# Designing a minibinder for a Bacillus DUF2507 protein

A surface that mixes oily side chains with charged ones poses a chemical problem: a binder gains by shielding the former from water, but pays for burying the latter without a partner. The target here, a DUF2507 domain-containing protein from Bacillus, presents such a site, formed mostly by helices and a connecting loop.

Target sequence: MQRKRGIFVKTEKTLLLDELTVSAFAVELLRHDLLDEILGKEKDFILYCAGKRIADKYPLYSIEEMVQFFNSAGWGILQLEKEKNDELQFSLTGSLITFRLQQKATFQLEAGFLAAQIQRQKKLIAECHEQTNNRREKVTFTVRWDIKDSVENNL

Starting minibinder, 90 residues: GIEDIDIDLENAKTAKEVFKALAKFAKDEFPEALTPEQLKQLAEKFSKRFSLEQMREVAEYGKAYLRKNPGDEDAFYGFIILARIYELMQ

Predicted starting complex, target first:
């Protein structure tokens, strides 16, 4: 089954990957060490754009689907904390997140992913800002959109 | 090949035109086609034609474009090449 409304449904290819595990070290070797070497000073911007492109490959239509995706992708525990007229605020936590915060890792990939998913769901141009908090061991993502870029402007 | 970009660069006068040349180059070449030696050769071609300030302007144009067009695959990979070239020119 390719997709069911309100629930992220993995492709046959990605379902096979759920049965395989790798260490957090293996993931961080690629995500932290390798990407720093090949992307250089523009890493944060490239990752933000890449996050938006990943969101296009895995379109999600609810906060619940986004939470499930984060869990499946090993990106951490995503939780909606606050909702306003022009913004959503999420927290990201977990033991890997605590470790990555200590390493001063970037979360721009996740930020770009969230921005694109919320833009799709709200049908308004959205951007996401990350803010790290080592003391609280969490990342806060603030996704904001411009209400003037309403559904009417996009229709 | 790597020399195919020379034609587009001869005609590129603005940051937009330089960025478009890189996006076209990314489209015409296979992904992962650039070896370290080829990337160095590209950086040399760009350093002969453009100043660091001009390349900074190209990067700023590319960022602005991709913020509005994140789905443009050619531009995305073109920007990655641009970022690596700019790093090598410094």
């Amino acid at each position: 089954m390719q997709r069911k409304r309100g629930i992220f449904v993995k492709t046959e290819k990605t379902l096979l990957l759920d049965e395989l595990t790798v260490s957090a070290f293996a993931v961080e070797l690629l995500r932290h060490d390798l990407l720093d070497e090949i992307l250089g000073k523009e890493k944060d911007f490239i990752l933000y754009c890449a996050g938006k492109r990943i969101a296009d490959k895995y379109p999600l239509y609810s906060i619940e689907e986004m939470v499930q995706f984060f869990n499946s992708a090993g990106w951490g525990i995503l939780q909606l904390e606050k909702e306003k007229n022009d913004e959503l605020q999420f927290s990201l936590t977990g033991s890997l997140i605590t470790f990555r915060l200590q390493q001063k890792a970037t979360f721009q990939l996740e930020a770009g992913f969230l921005a694109a998913q919320i833009q799709r769901q709200k049908k308004l141009i959205a951007e996401c800002h990350e803010q790290t908090n080592n003391r609280r061991e969490k990342v806060t993502f603030t996704v904001r959109w411009d209400i003037k870029d309403s559904v009417e402007n996009n229709l | 090949g790597i020399e195919d970009i020379d034609i587009d660069l001869e005609n590129a006068k603005t940051a937009k035109e330089v960025f478009k040349a890189l996006a076209k180059f990314a489209k015409d070449e296979f992904p992962e086609a650039l070896t370290p030696e080829q990337l160095k050769q590209l950086a040399e071609k760009f350093s002969k034609r453009f100043s660091l300030e001009q390349m900074r302007e190209v990067a700023e144009y590319g960022k602005a474009y991709l913020r509005k067009n994140p789905g443009d695959e050619d531009a995305f990979y073109g920007f990655i090449i641009l970022a690596r070239i700019y790093e090598l020119m410094q």

All structures and changes in binding are computed predictions, not measurements. Each trial makes one mutation in the best design so far and is compared with that design.

## The binder's fifth helix

Binder Glu87 grazes target Gly40 and Lys41. What is the expected binding outcome of aspartate in place of Glu87?

Result: Likely comparable, and Glu87 stays. Aspartate rests against target Lys41 and hydrogen-bonds to its backbone, suggesting that a shorter acid also suits this loop.

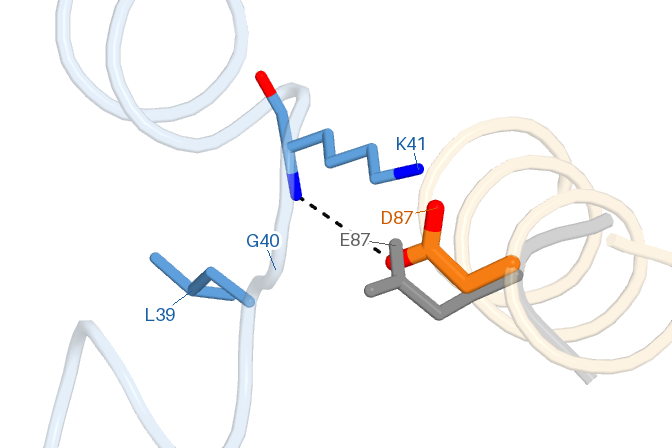
Aspartate (orange) in place of Glu87 (gray), with target Leu39, Gly40 and Lys41 in blue. Throughout, dashed lines are the polar contacts of just the one model drawn; a bond that most other predictions lack is treated as absent in the text.

Binder Glu73 lies against target Arg53. What effect is expected from tyrosine in place of Glu73?

Result: It is expected to diminish binding and is dropped. The variant cannot be placed reliably on the target, so crowding by the ring is only a possible explanation.

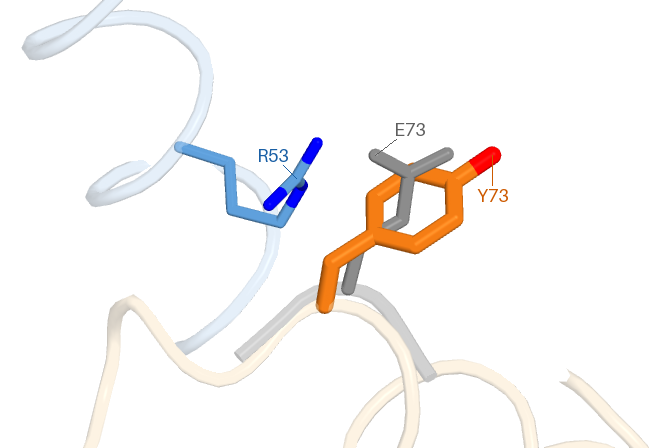
Tyrosine in place of Glu73, with target Arg53.

Could glycine in place of Glu73, beside the same target arginine, weaken the interaction?

Result: Unlikely; it is predicted to strengthen it, and Gly73 is carried forward. Glycine only brushes target Arg53. Together with the tyrosine trial, this suggests that less bulk here is worth more than an opposite charge.

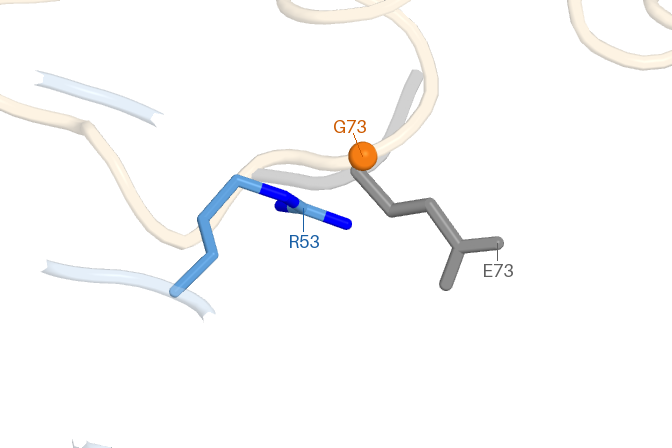
Glycine in place of Glu73, with target Arg53.

## Around the target's loop

Binder Lys63, in helix 4, lies against target Glu42 and Phe45 and forms a salt bridge with the glutamate. Is a variant with tyrosine in place of Lys63 worse at binding?

Result: Yes, it is predicted to be far worse, so Lys63 stays. No dependable binding arrangement emerges, plausibly because neutral tyrosine cannot replace the charge pairing.

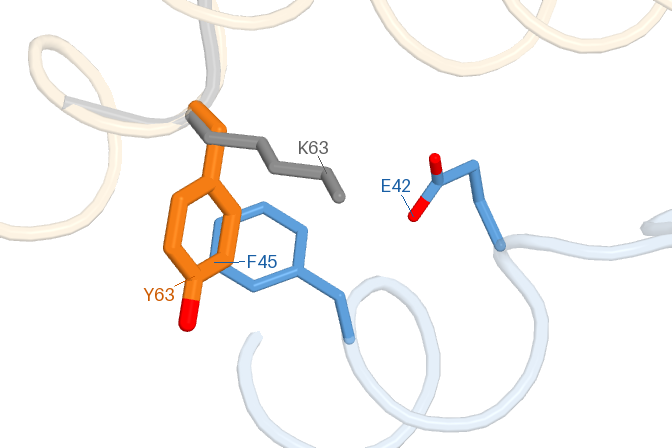
Tyrosine in place of Lys63, overlaid on the earlier design's pose, with target Glu42 and Phe45.

Binder Glu87 still skims target Gly40 and Lys41. How does glutamine in place of Glu87 change affinity?

Result: Predicted affinity falls, and the mutation is discarded. Glutamine makes only faint contact along target Asp36 to Gly40. Since aspartate is tolerated, negative charge appears to matter more than length.

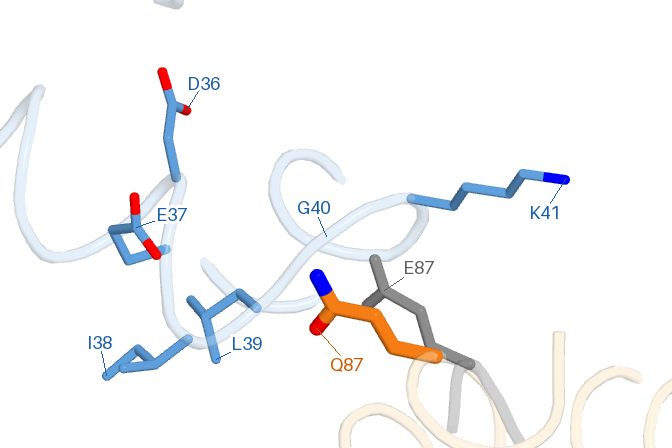
Glutamine in place of Glu87, with target Asp36 through Lys41.

## The binder's loop and third helix

Binder Asp72, in the loop before helix 5, lightly touches target Arg53. Does glutamine in place of Asp72 damage the interface?

Result: Yes, predicted binding suffers, and Asp72 stays. Glutamine touches Arg53 just as lightly, so the contacts do not explain the loss. Aspartate may offer longer-range attraction or help shape the loop.

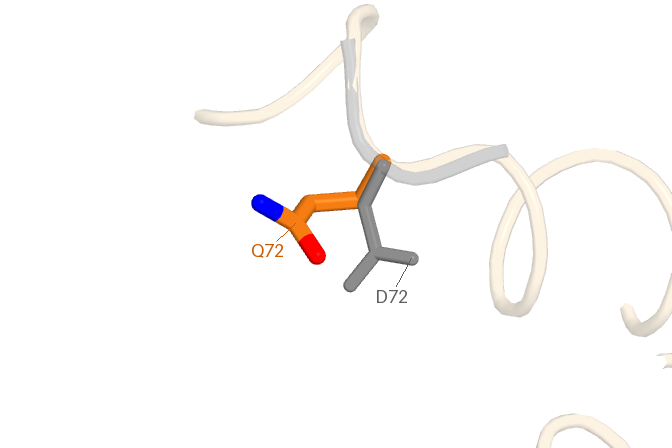
Glutamine in place of Asp72, with no target residue close enough to show.

Binder Gln38, in helix 3, has no lasting contact with the target. What binding outcome is expected from serine in place of Gln38?

Result: Predicted binding improves, and Ser38 is carried forward. Serine also lacks a lasting contact, leaving the gain unexplained by the interface.

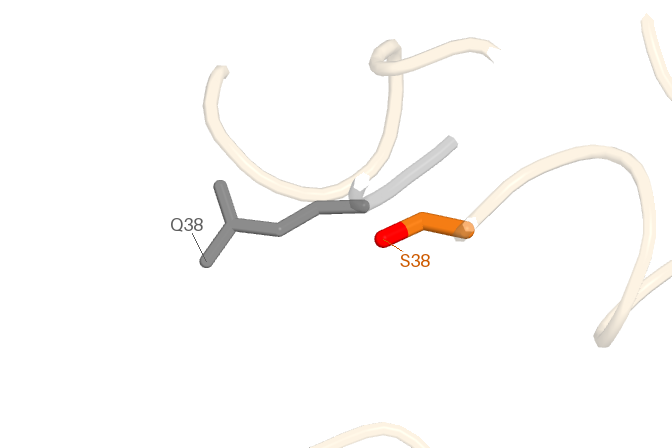
Serine in place of Gln38, with no target residue near enough to draw.

## Against the target's helices

Binder Ile80, in helix 5, nestles against target Leu39 and Ile46. What is the expected effect of leucine in place of Ile80?

Result: It is expected to diminish binding, so Ile80 stays. Leucine keeps the contact with Ile46 but loses Leu39. The two side chains are equal in size, which points to the position of the branch as the cause.

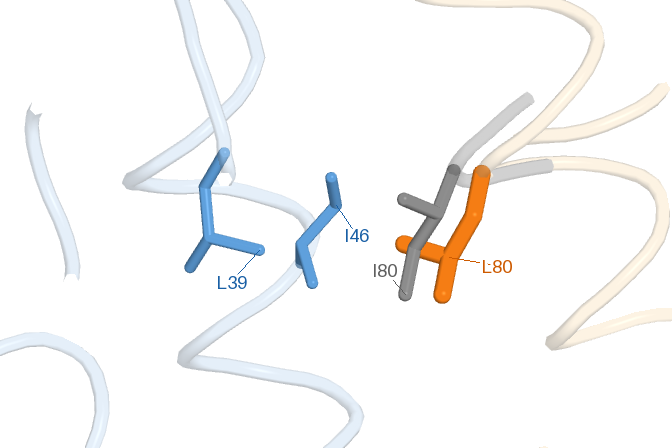
Leucine in place of Ile80, with target Leu39 and Ile46.

Binder Arg67, near the end of helix 4, leans on target Phe45. Could proline in place of Arg67 weaken the interaction?

Result: Unlikely; the modelled interaction strengthens, and Pro67 is kept. It retains the Phe45 contact and adds a backbone hydrogen bond to target Lys52. Elsewhere, binder Glu87 gains a hydrogen bond to the backbone of target Lys41, while binder Gly71 loses its backbone bond to target Arg53. Proline often disrupts helices, but here it may reshape the helix end and settle the binder more favorably.

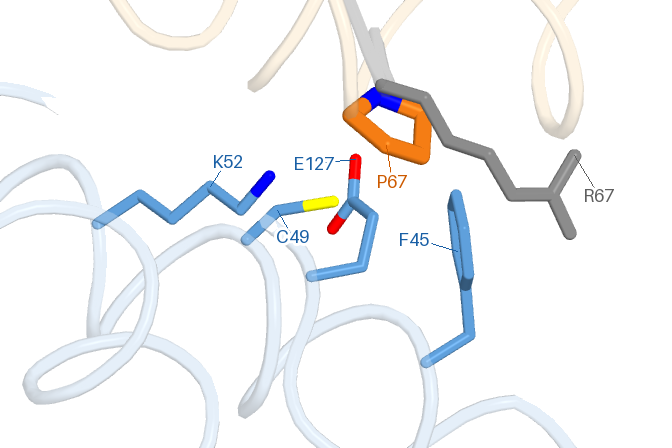
Proline in place of Arg67, with target Phe45, Cys49, Lys52 and Glu127.

## The binder's first and fourth helices

Binder Glu10, in helix 1, makes no consistent target contact. Is a variant with lysine in place of Glu10 worse at binding?

Result: No, it is predicted to be about equivalent, and Glu10 stays. Lysine does not engage the target either, which probably explains why reversing the charge matters little.

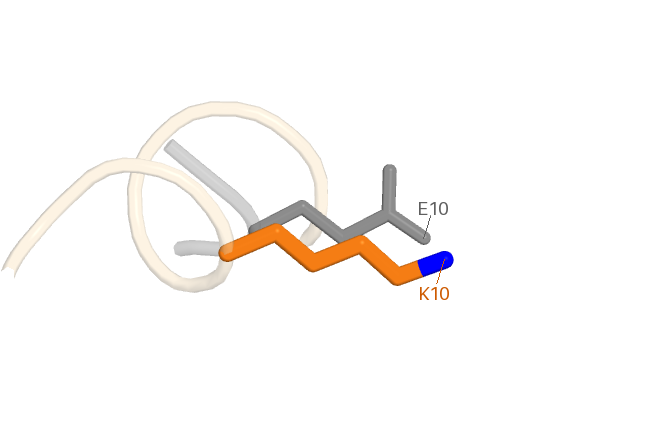
Lysine in place of Glu10, with no target residue close enough to show.

Binder Ala59, in helix 4, has no persistent partner on the target. How does lysine in place of Ala59 change affinity?

Result: Predicted affinity rises, and Lys59 is carried forward. It lies against target Glu42 and forms a salt bridge with it. The likely benefit is that a long, positive side chain, one helical turn from binder Lys63, reaches an acid that alanine cannot.

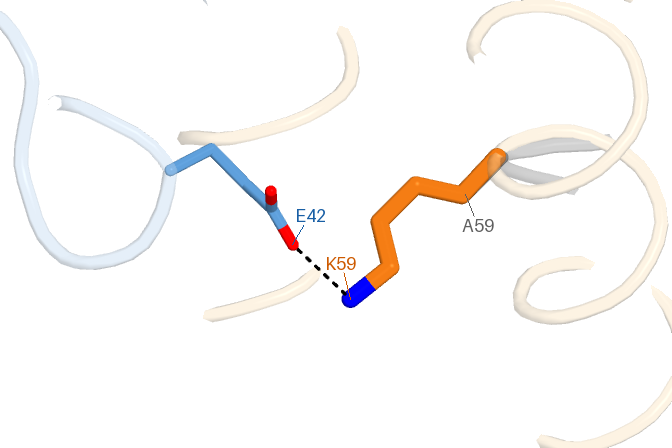
Lysine in place of Ala59, with target Glu42.

## The contact face of the fifth helix

Binder Ala83 sits against target Glu42. Does serine in place of Ala83 damage the interface?

Result: No, predicted binding holds, though Ala83 is retained. Serine makes the same contact, suggesting that either small side chain fits.

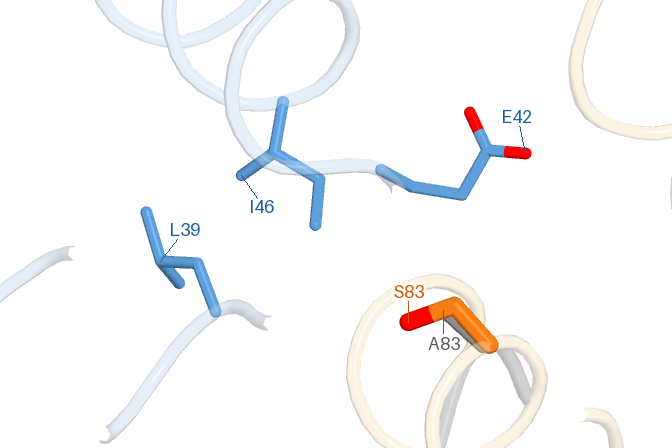
Serine in place of Ala83, with target Leu39, Glu42 and Ile46.

Binder Phe76 presses against target Ile46, Cys49, Ala50 and Arg53. What is the expected binding outcome of leucine in place of Phe76?

Result: Likely impaired, so Phe76 stays. Leucine only grazes those residues, although binder Gly71 regains its backbone hydrogen bond to target Arg53. A smaller hydrophobic group apparently cannot cover the patch as the ring does.

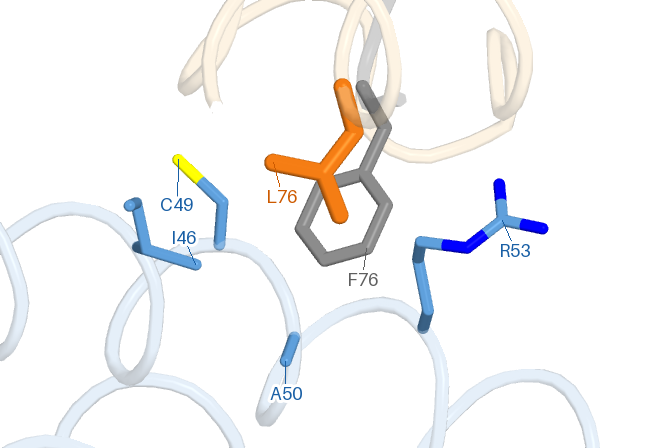
Leucine in place of Phe76, with target Ile46, Cys49, Ala50 and Arg53.

Against that same patch, what effect is expected from valine in place of Phe76?

Result: It is expected to diminish binding greatly and is dropped. Only a faint touch on target Arg53 remains. The decline from phenylalanine through leucine to valine suggests that reach and surface area matter here.

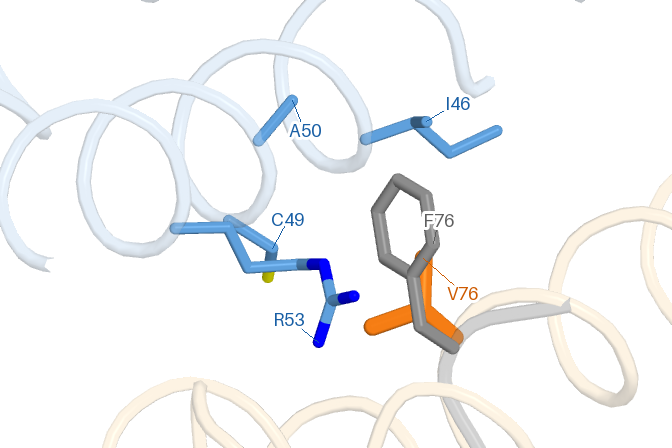
Valine in place of Phe76, with target Ile46, Cys49, Ala50 and Arg53.

Binder Glu87 now rests on target Lys41 and hydrogen-bonds to its backbone. Could lysine in place of Glu87 weaken the interaction?

Result: Yes, it is predicted to weaken it severely, and Glu87 stays. The new lysine holds no contact, and binder Ile80 loses its packing against target Leu39. Repulsion from target Lys41 would fit the pattern: another acid is tolerated, a neutral amide is worse, and a positive charge is far worse.

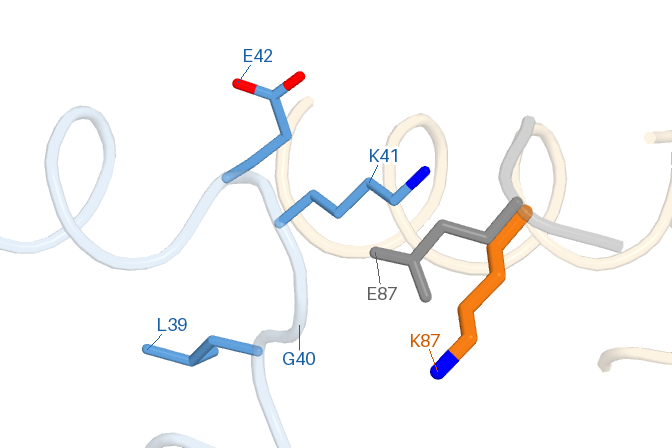
Lysine in place of Glu87, with target Leu39 through Glu42.

## The rim near target Arg53

Binder Tyr77, in helix 5, brushes target Arg53. Is a variant with lysine in place of Tyr77 worse at binding?

Result: No, computed binding is about the same, and Tyr77 stays. Lysine has no lasting target contact, while binder Arg84 comes to rest on target Ile38. The tyrosine's light touch seems dispensable.

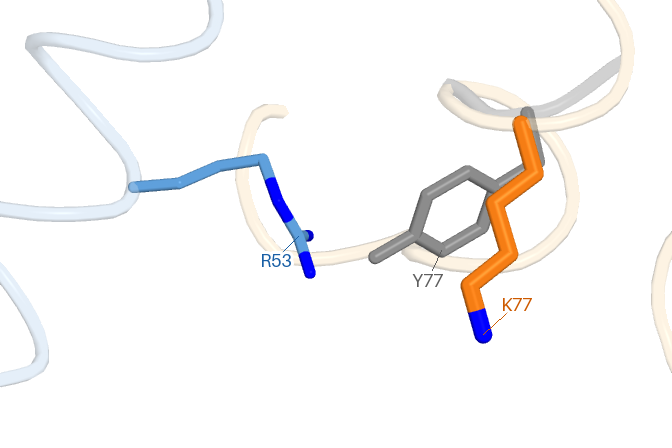
Lysine in place of Tyr77, with target Arg53.

Binder Gly71, in the loop, skims target Arg53 and Asp56. How does glutamate in place of Gly71 change affinity?

Result: Predicted affinity is roughly unchanged, and Gly71 is retained. Glutamate skims the same residues, apparently too loosely for its charge to matter.

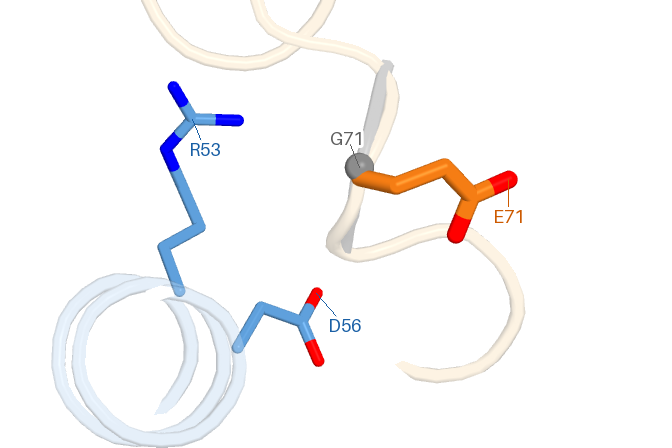
Glutamate in place of Gly71, with target Arg53 and Asp56.

Binder Tyr77 still makes glancing contact with target Arg53. Does threonine in place of Tyr77 damage the interface?

Result: Yes, binding is expected to suffer, so Tyr77 stays. Threonine loses the contact, but so does the tolerated lysine. The cause may instead be threonine's branching close to the backbone, which suits helices poorly.

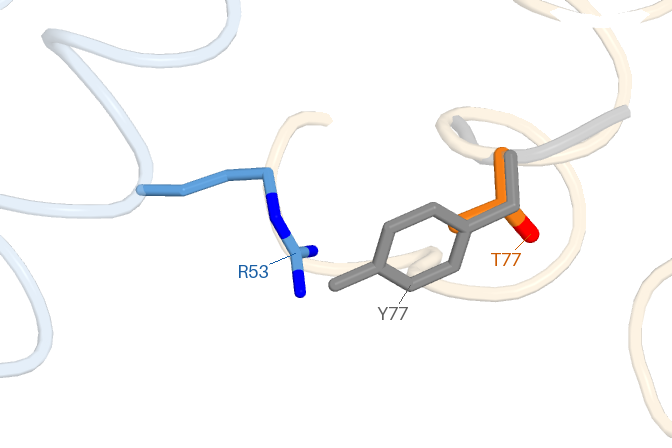
Threonine in place of Tyr77, with target Arg53.

## The whole interface

The best design overall carries Ser38, Lys59, Pro67 and Gly73. It is predicted to bind far better than the starting design, and its interface is modelled with confidence.

Final sequence: GIEDIDIDLENAKTAKEVFKALAKFAKDEFPEALTPESLKQLAEKFSKRFSLEQMREVKEYGKAYLPKNPGDGDAFYGFIILARIYELMQ

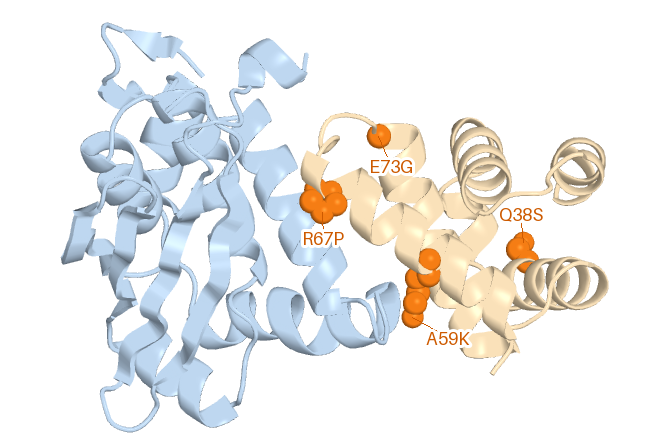
The final complex, with the target pale blue, the binder pale orange and side chains that differ from the start as orange spheres.

The predictions favor a closely fitted hydrophobic center. Binder position 76 calls for a large ring over target Ile46, Cys49, Ala50 and Arg53, and position 80 for isoleucine spanning target Leu39 and Ile46. Binder Leu66 and Phe79 help cover target Phe45, though neither is varied in these trials. Binder Pro67 and Pro70 add packing and backbone hydrogen bonds to target Lys52 and Arg53, respectively.

At the target's loop, the predictions favor complementary charges: binder lysines at 59 and 63 for target Glu42, and an acid at 87 beside target Lys41. Alanine or serine fits at binder position 83, and binder Arg84 hydrogen-bonds to the backbone of target Ile38. Elsewhere in the binder, glycine is favored at 73, as are aspartate at 72 and serine at 38, the latter two for reasons the contacts do not reveal.

The binder changes to avoid, on these predictions, are smaller aliphatic side chains at 76, leucine at 80, tyrosine at 63 or 73, threonine at 77, glutamine at 72, and removing or, above all, reversing the negative charge at 87.